# Reading a nanobody interface on a Vibrio DUF3718 protein

The target is a Vibrio protein containing DUF3718, a domain of unknown function, and the sequence here may be only one domain of it. The site combines a largely hydrophobic helical face with a strand near the C-terminus. All structures and binding outcomes below are computed, and none comes from an experiment.

Target sequence: MKRTFAYLLSILCALPIYAGQTKSNLTIEHLRVRKSVAYIKFSECSYYSRVYLNSEYEKLMYSVATAAALANKRVSVEFNGDDCSKKELELVYIDVLTV

Starting nanobody (VHH): QVQLVESGGGPVEAGGSLRLSCAASGRTSSRYFRAWFRQAPGKEREFLSVLLTAFGLTSIADSVKGRFTMSRDPAKITVYLQMNGLKPEDTAVYYCAAVKYLSVRKEGIRVDVYDWGQGTQVTVSS

Modelled complex:
């Protein structure tokens, strides 16, 4: 199997500590879209998570979530915050494993 | 295993258009996560496009944005790559791919491939 990946360019300097929480193997229960914001309810979370649809990467994150839900695939995400016990935490990234 | 069959390649004049097809058989998950790559002589395979086929949404590499469009047949598991305004530098073998892993981050996307098609040659003449 051949892997292709893009390098994340990171500058080796003192970056601020980012206190986001990563959760793996989340199941998407509900998806809702409003004008410029989408909401994702993960079964394993107490509250909806939020994706602002302002940039191409944010729109693609939501599109991946919708495709994963339809394909019955679980996702791994990072929240912009402590965990998904808080209301309307933003997603920072989304990963899907299709196999 | 998924089987991927590309078609629609061939010679074309600069400024011309081609539509590549990728038929797939196998796992249901290959219906939702397909990608196009290309490999020019002496170069690494280059990601072009990923299609989230359940909803017809795509992501396209900046190098071909505005010229290439990925789409699907909603009734079938065939995906297409429409290539317009072709240039000699688009000469390559074009590969359909079944996506194993997709990561979407602010810094970019990562696409890991489960299976490749055999490829179809596109040759763009001056």
């Amino acid at each position: 199997m051949k892997r292709t990946f893009a390098y994340l360019l990171s500058i080796l300097c003192a970056l601020p500590i980012y206190a986001g929480q990563t959760k793996s193997n989340l199941t998407i229960e509900h998806l809702r879209v409003r004008k410029s914001v989408a909401y994702i309810k993960f079964s394993e979370c107490s509250y909806y998570s939020r994706v602002y649809l302002n940039s191409e990467y944010e729109k693609l994150m939501y599109s991946v979530a919708t495709a994963a839900a339809l394909a019955n695939k679980r996702v791994s995400v990072e929240f912009n915050g402590d965990d998904c016990s808080k209301k309307e935490l933003e997603l920072v990234y989304i990963d899907v494993l299709t196999v | 295993q998924v089987q991927l069959v590309e078609s629609g390649g061939g010679p074309v004049e600069a400024g011309g258009s081609l539509r590549l097809s990728c038929a797939a058989s196998g796992r249901t998950s290959s219906r939702y996560f397909r990608a196009w790559f290309r490999q020019a002589p002496g170069k690494e395979r280059e990601f072009l496009s990923v299609l989230l086929t359940a909803f017809g949404l795509t992501s396209i590499a900046d190098s071909v944005k505005g010229r290439f469009t990925m789409s699907r047949d909603p009734a079938k598991i065939t995906v297409y790559l429409q290539m317009n305004g072709l240039k000699p530098e688009d000469t390559a073998v074009y590969y359909c791919a079944a996506v194993k892993y997709l990561s979407v981050r602010k810094e970019g996307i990562r696409v890991d491939v489960y299976d490749w098609g055999q490829g179809t040659q596109v040759t763009v003449s001056s």

Numbering runs sequentially along each chain and follows no antibody scheme. The target's helical face spans E56 to A71, and its strand runs from V92 to L97, followed by T98 and V99. The binder's CDR3 pairs with that strand through backbone hydrogen bonds, CDR2 rests on the helical face, and CDR1 touches both. Each candidate is built from the best design so far and compared with it. Residues are the binder's unless marked as the target's.

## 1. L52P/S59N/S103D/V104F

Predicted affinity falls sharply with L52P/S59N/S103D/V104F. No reliable pose emerges, so only the old contacts can guide us. L52, S59 and V104 lie against the target's helical face, and S103 hydrogen-bonds to target D95. An aspartate at 103 could repel D95 and phenylalanine may crowd position 104, but the four mutations cannot be separated.

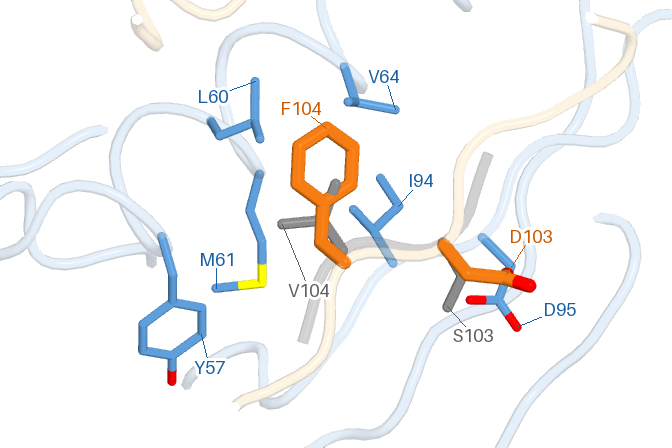
V104F and S103D overlaid on the earlier pose near target L60, M61, I94 and D95, with old side chains gray, new ones orange and target residues blue. Only one of the repeated predictions is pictured each time, with dashes for its possible hydrogen bonds; the text counts only contacts that most of the models share.

## 2. S29T/Y101D/S103H/R105Q

S29T/Y101D/S103H/R105Q is predicted to bind much more weakly, and its placement is uncertain. In the parent, S29 hydrogen-bonds to the target's T98 backbone, while Y101, S103 and R105 all engage target D95. Removing the positive charge at 105 and adding a negative one at 101 plausibly spoils the fit around that aspartate.

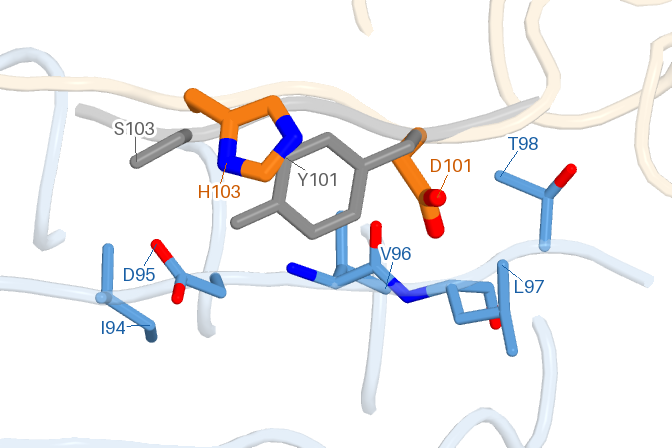
Y101D and S103H overlaid on the earlier pose beside target D95 and L97.

## 3. F33R/L52V/F55L

F33R/L52V/F55L underperforms badly in silico, and the binder shifts. In CDR1, F33 spans target A67, V96 and T98, whereas arginine keeps only T98. In CDR2, the shorter V52 trades target S63, V64 and A67 for L60, and L55 loses the ring's contacts with target T66 and L70. Weaker hydrophobic packing is a likely cause.

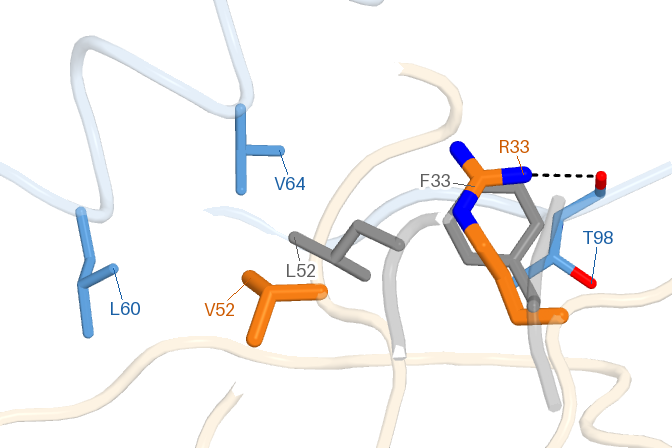
F33R and L52V near target L60, V64 and T98, with the old binder overlaid on the new pose.

## 4. F33N/S103Y/E107N

With F33N/S103Y/E107N, predicted affinity drops steeply. The complex is too uncertain to read new contacts. Asparagine is a small, polar substitute for the ring at 33, and tyrosine is bulky for the spot where S103 meets target D95. E107 only grazes target L8, which makes it the weakest suspect.

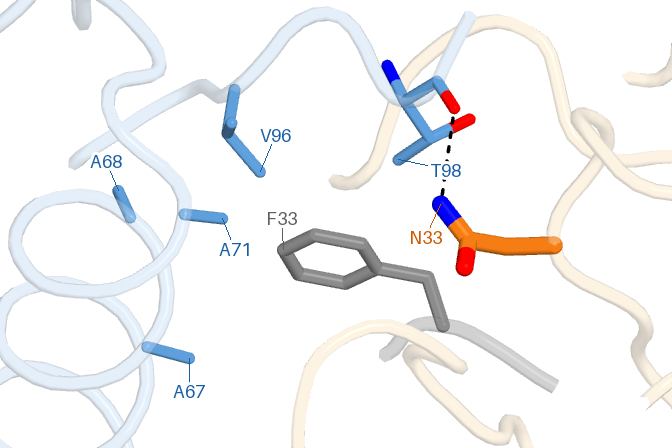
F33N with target A67, V96 and T98.

## 5. V104L

V104L alone is predicted to bind far more weakly. V104 in CDR3 sits against target L60 and M61 and pairs its backbone with target I94. Leucine keeps all this and adds contacts with target Y57 and I94, but the binder moves and A54 leaves target L70. Perhaps the longer side chain fits only by displacing the binder. More contacts need not mean a better design.

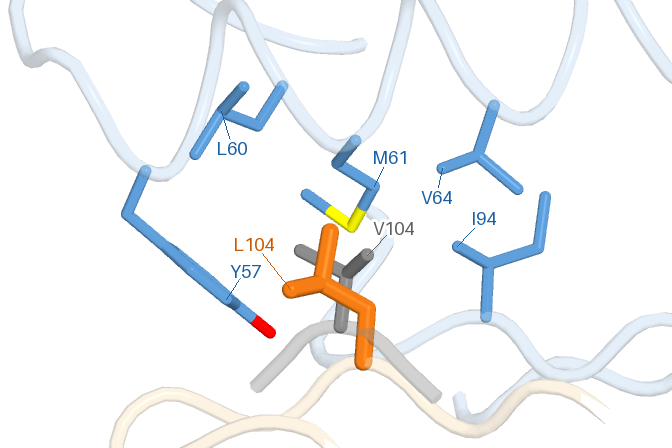
V104L among target Y57, L60, M61 and I94.

## 6. V104I

V104I also underperforms in silico, though by less. Isoleucine retains valine's contacts and adds packing against target V64 and I94. Meanwhile L102 loses target V64, Y114 loses target V99, and Y32 moves from target A71 to V99. Keeping valine's beta branch may soften the penalty, but even one extra carbon seems unwelcome here.

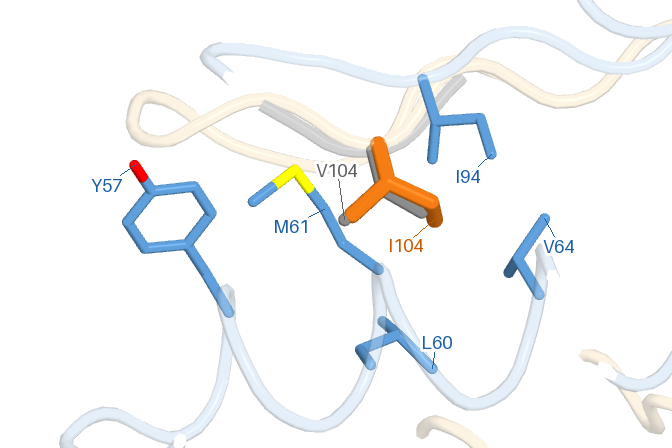
V104I among target L60, M61, V64 and I94.

## 7. Y32W/R105L/V111P/Y114W

Y32W/R105L/V111P/Y114W brings a large fall in predicted affinity and no dependable pose. Tryptophans replace the tyrosines resting on target L70 and A71 (Y32) and target V99 (Y114), while proline constrains a CDR3 position that hardly meets the target. Leucine cannot reproduce R105's salt bridge to target D95. Any of these could contribute.

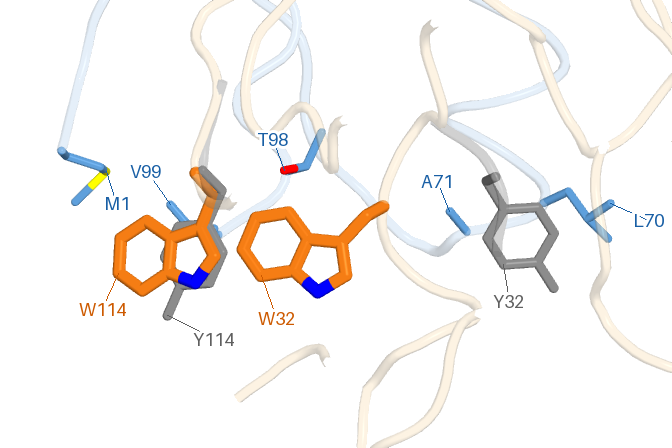
Y32W and Y114W overlaid on the earlier pose near target L70, A71 and V99.

## 8. S103L/V104I/R105F/E107W

S103L/V104I/R105F/E107W is predicted to bind much more weakly, with no well-defined binding mode. V104I is already unfavorable alone. The other mutations make this part of CDR3 greasier and remove two polar partners of target D95, which could leave its charge poorly satisfied.

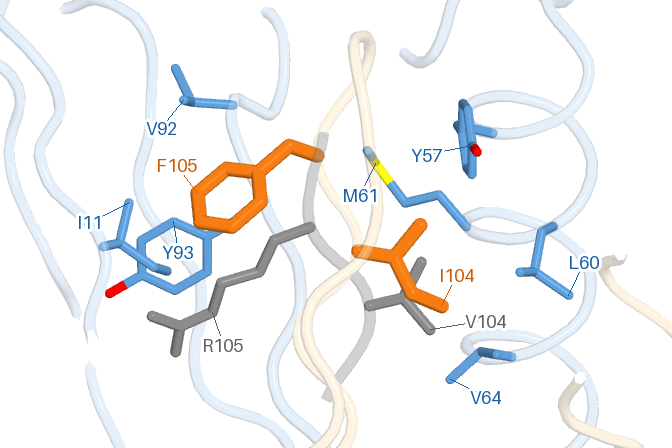
V104I and R105F near target L60, M61, V92 and Y93.

## 9. R27V

R27V leaves predicted affinity essentially unchanged and is not kept. R27 in CDR1 merely brushes target V99, and valine makes no lasting contact. F55 and L57 also lose their contacts with the target's helical face, without evident cost, which hints that those contacts contribute little.

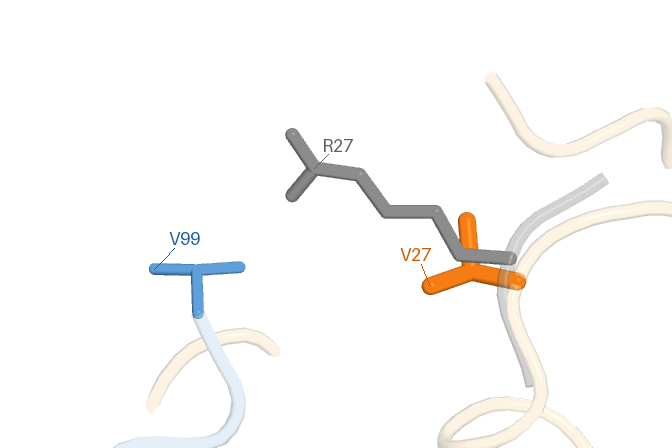
R27V beside target V99.

## 10. R27W/F33I/L102F

R27W/F33I/L102F underperforms by a wide margin in silico and cannot be placed with confidence. Position 27 is peripheral, so the other two are likelier causes. Isoleucine removes the ring at 33, and phenylalanine adds bulk where L102 touches target V64 and pairs its backbone with target V96.

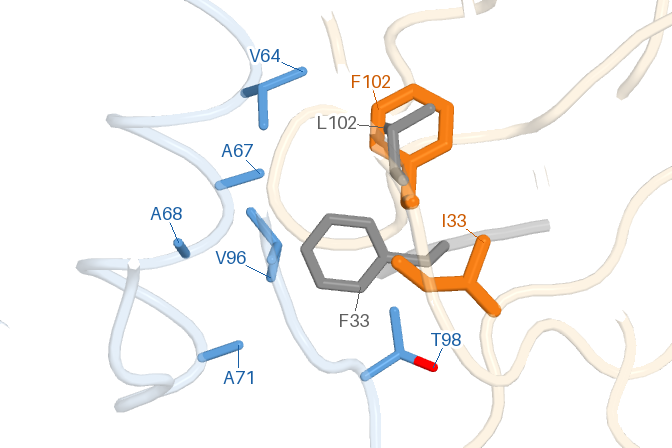
L102F and F33I near target V64, A67, V96 and T98.

## 11. S29N/F33I/R105K

Predicted affinity falls with S29N/F33I/R105K. N29 loses serine's hydrogen bond to the target's T98 backbone, and I33 keeps target T98 but not A67 or V96. K105 still lies against target Y93, yet forms no salt bridge with target D95. Charge alone may not be enough at 105, although all three mutations give something up.

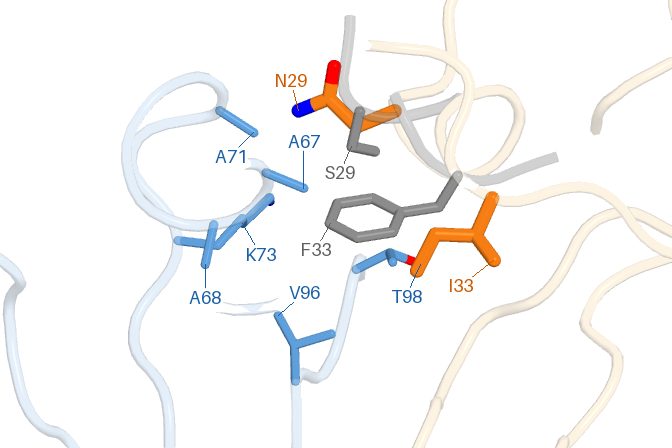
F33I and S29N near target A67, K73, V96 and T98.

## 12. F33M/L52V/F55E/Y114M

F33M/L52V/F55E/Y114M is predicted to bind far more weakly, in a shifted pose. M33 retains only target T98, V52 only target V64, and E55 has no stable partner. M114 still meets target V99, but K100 loses one hydrogen bond to target T98. As in candidate 3, changing 33 and 52 together accompanies thinner packing on the helical face.

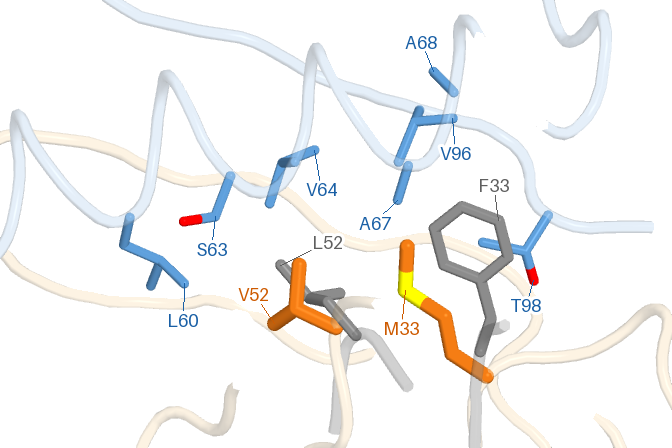
L52V and F33M near target S63, V64, A67, V96 and T98.

## 13. L57T

L57T is predicted to bind more tightly and becomes the best design so far. Leucine at this CDR2 position simply rests on target S63, while threonine keeps that contact and adds a hydrogen bond. A small hydroxyl-bearing side chain plausibly suits this polar spot better. The gain comes even though A54 and F55 both lose target L70.

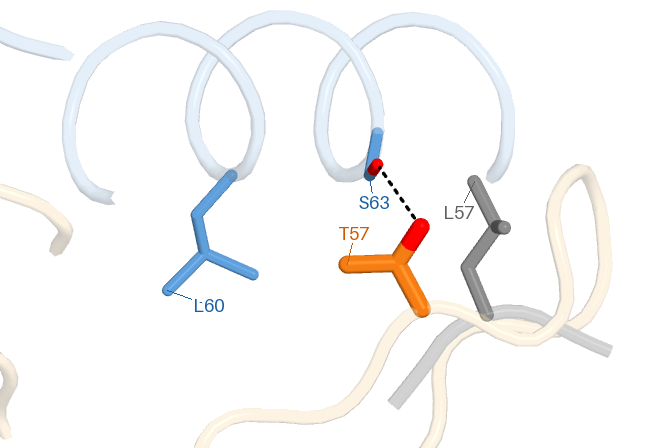
L57T beside target L60 and S63.

## 14. Y32F/Y101F/Y114D

Y32F/Y101F/Y114D underperforms the L57T design in silico, and the pose moves. F32 exchanges target L70 for K73. F101 still packs against target D95 and L97 but cannot make tyrosine's hydrogen bond. D114 nearly loses target V99, and an acid is a poor match for that hydrophobic C-terminal residue. This is a reasonable suspect, though it is not tested alone.

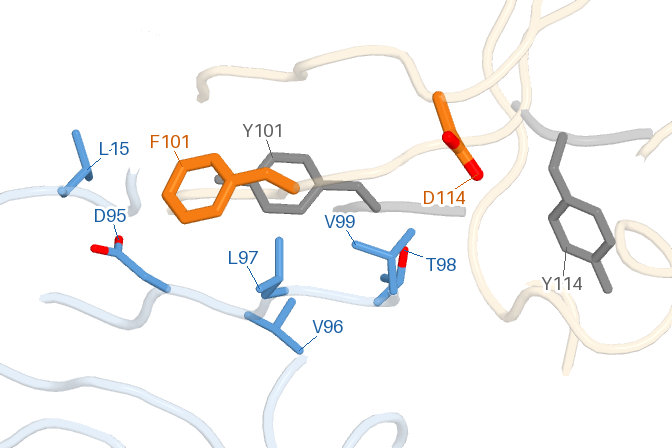
Y101F and Y114D near target D95, L97 and V99.

## 15. Y32L/T53V/Y101F/K106P

Predicted affinity rises with Y32L/T53V/Y101F/K106P, and all four mutations are carried forward alongside L57T. L32 contacts target A71, K73 and T98, where tyrosine touched L70 and A71. P106 keeps target Y57, adds target V92 and may stiffen CDR3. Position 53 makes no stable contact before or after.

F101 again keeps its packing without the hydrogen bond to target D95, so that bond is dispensable in this setting. Better nonpolar fit at both ends of the site could explain the gain, but no single mutation can take the credit.

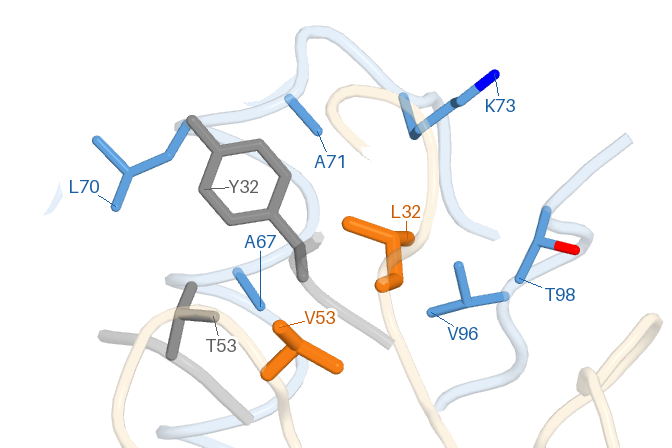
Y32L and T53V near target L70, A71, K73 and T98.

## 16. F101L/L102D/R105Y/I109L

F101L/L102D/R105Y/I109L is predicted to bind much more weakly and yields no trustworthy pose. L102D puts a charge where leucine meets target V64, and R105Y removes the salt bridge partner of target D95. Both look costly, although losing the ring at 101 or reshaping I109, which rests on target L60, may also matter.

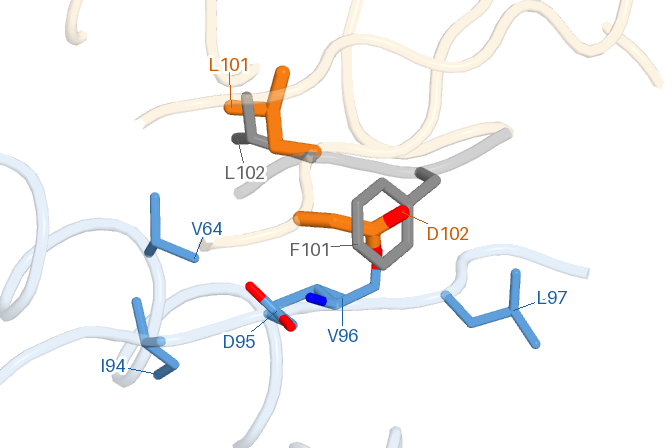
L102D and F101L overlaid on the earlier pose near target V64, D95, V96 and L97.

## 17. R31I/A54S/F55D

R31I/A54S/F55D outperforms the best design so far in silico and replaces it. Position 31 has no stable contact either way. S54 now touches target A67, and V104 gains target V64. D55 gives up the ring's packing on target T66, A67 and L70 and only skims target S63. The contacts do not readily explain the gain, but the ring at 55 is evidently not required.

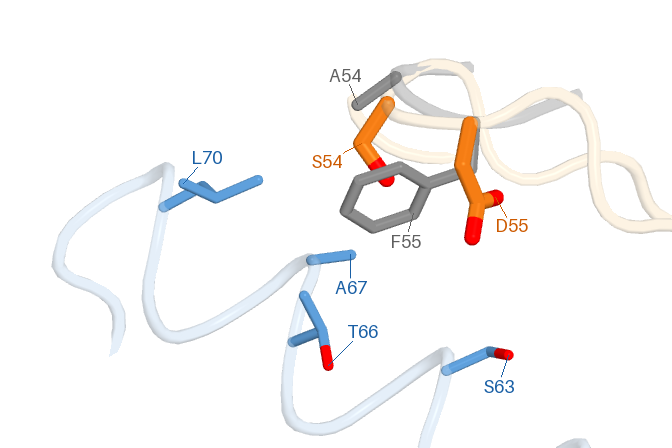
F55D and A54S near target S63, T66, A67 and L70.

## 18. S54A/T57G/F101G/S103D

Predicted affinity falls a long way with S54A/T57G/F101G/S103D, and the pose is unresolved. Alanine reverses the change at 54, while the glycines remove side chains that lie on target S63 (T57) and target D95 and L97 (F101). As in candidate 1, D103 would put a negative charge next to target D95.

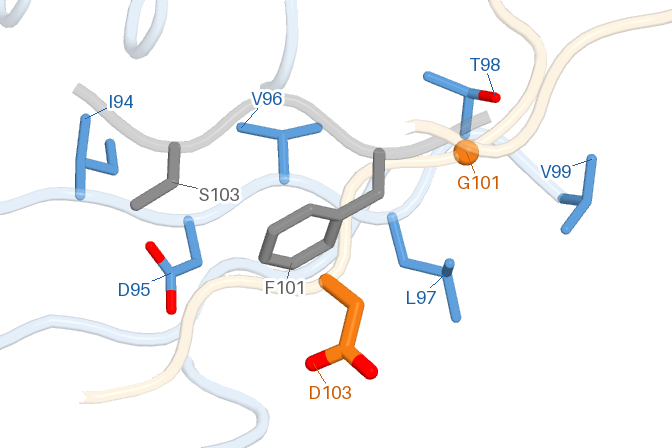
S103D and F101G overlaid on the earlier pose beside target D95 and L97.

## What this target wants from a binder

The best design overall is candidate 17, which carries R31I/Y32L/T53V/A54S/F55D/L57T/Y101F/K106P. It is predicted to bind far more tightly than the starting nanobody, with a confidently modelled interface.

Final sequence: QVQLVESGGGPVEAGGSLRLSCAASGRTSSILFRAWFRQAPGKEREFLSVLLVSDGTTSIADSVKGRFTMSRDPAKITVYLQMNGLKPEDTAVYYCAAVKFLSVRPEGIRVDVYDWGQGTQVTVSS

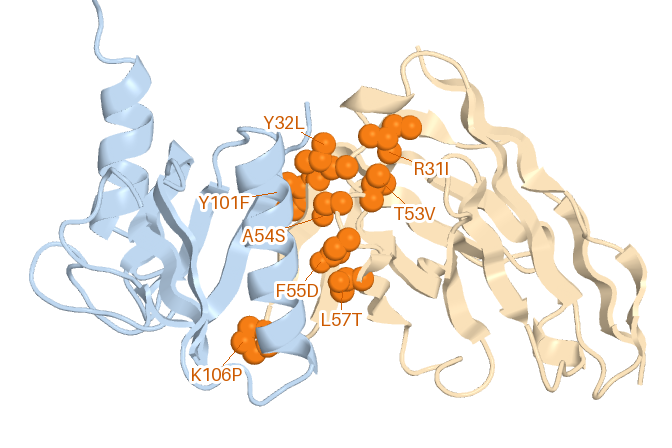
The whole final complex, with the target pale blue, the binder pale orange and side chains that differ from the start as orange spheres.

The predictions favor keeping CDR3 paired with the target's strand, through backbone hydrogen bonds from K100, L102 and V104 to target T98, V96 and I94. On the helical side they favor leucine at 102 and a compact valine at 104. On the other they favor an aromatic ring at 101 over target D95 and L97, with serine at 103 and arginine at 105 satisfying D95. Every candidate that changes 102, 103, 104 or 105 underperforms, though only 104 is tested alone.

Around that core, the favored designs keep F33 against target V96 and T98, L52 against target S63 and V64, and Y114 against target V99. Threonine at 57 is the only gain traced to a single mutation, although its hydrogen bond to target S63 is absent from the final model. L32, S54 and P106 are supported only as parts of groups. The final model also has a salt bridge from framework K65 to target E56, which no mutation probes.

The predictions argue against extra bulk at 104, acidic residues facing target D95, and replacing F33 or R105. Positions 27 and 55 look more forgiving, and packing on target L70 appears optional.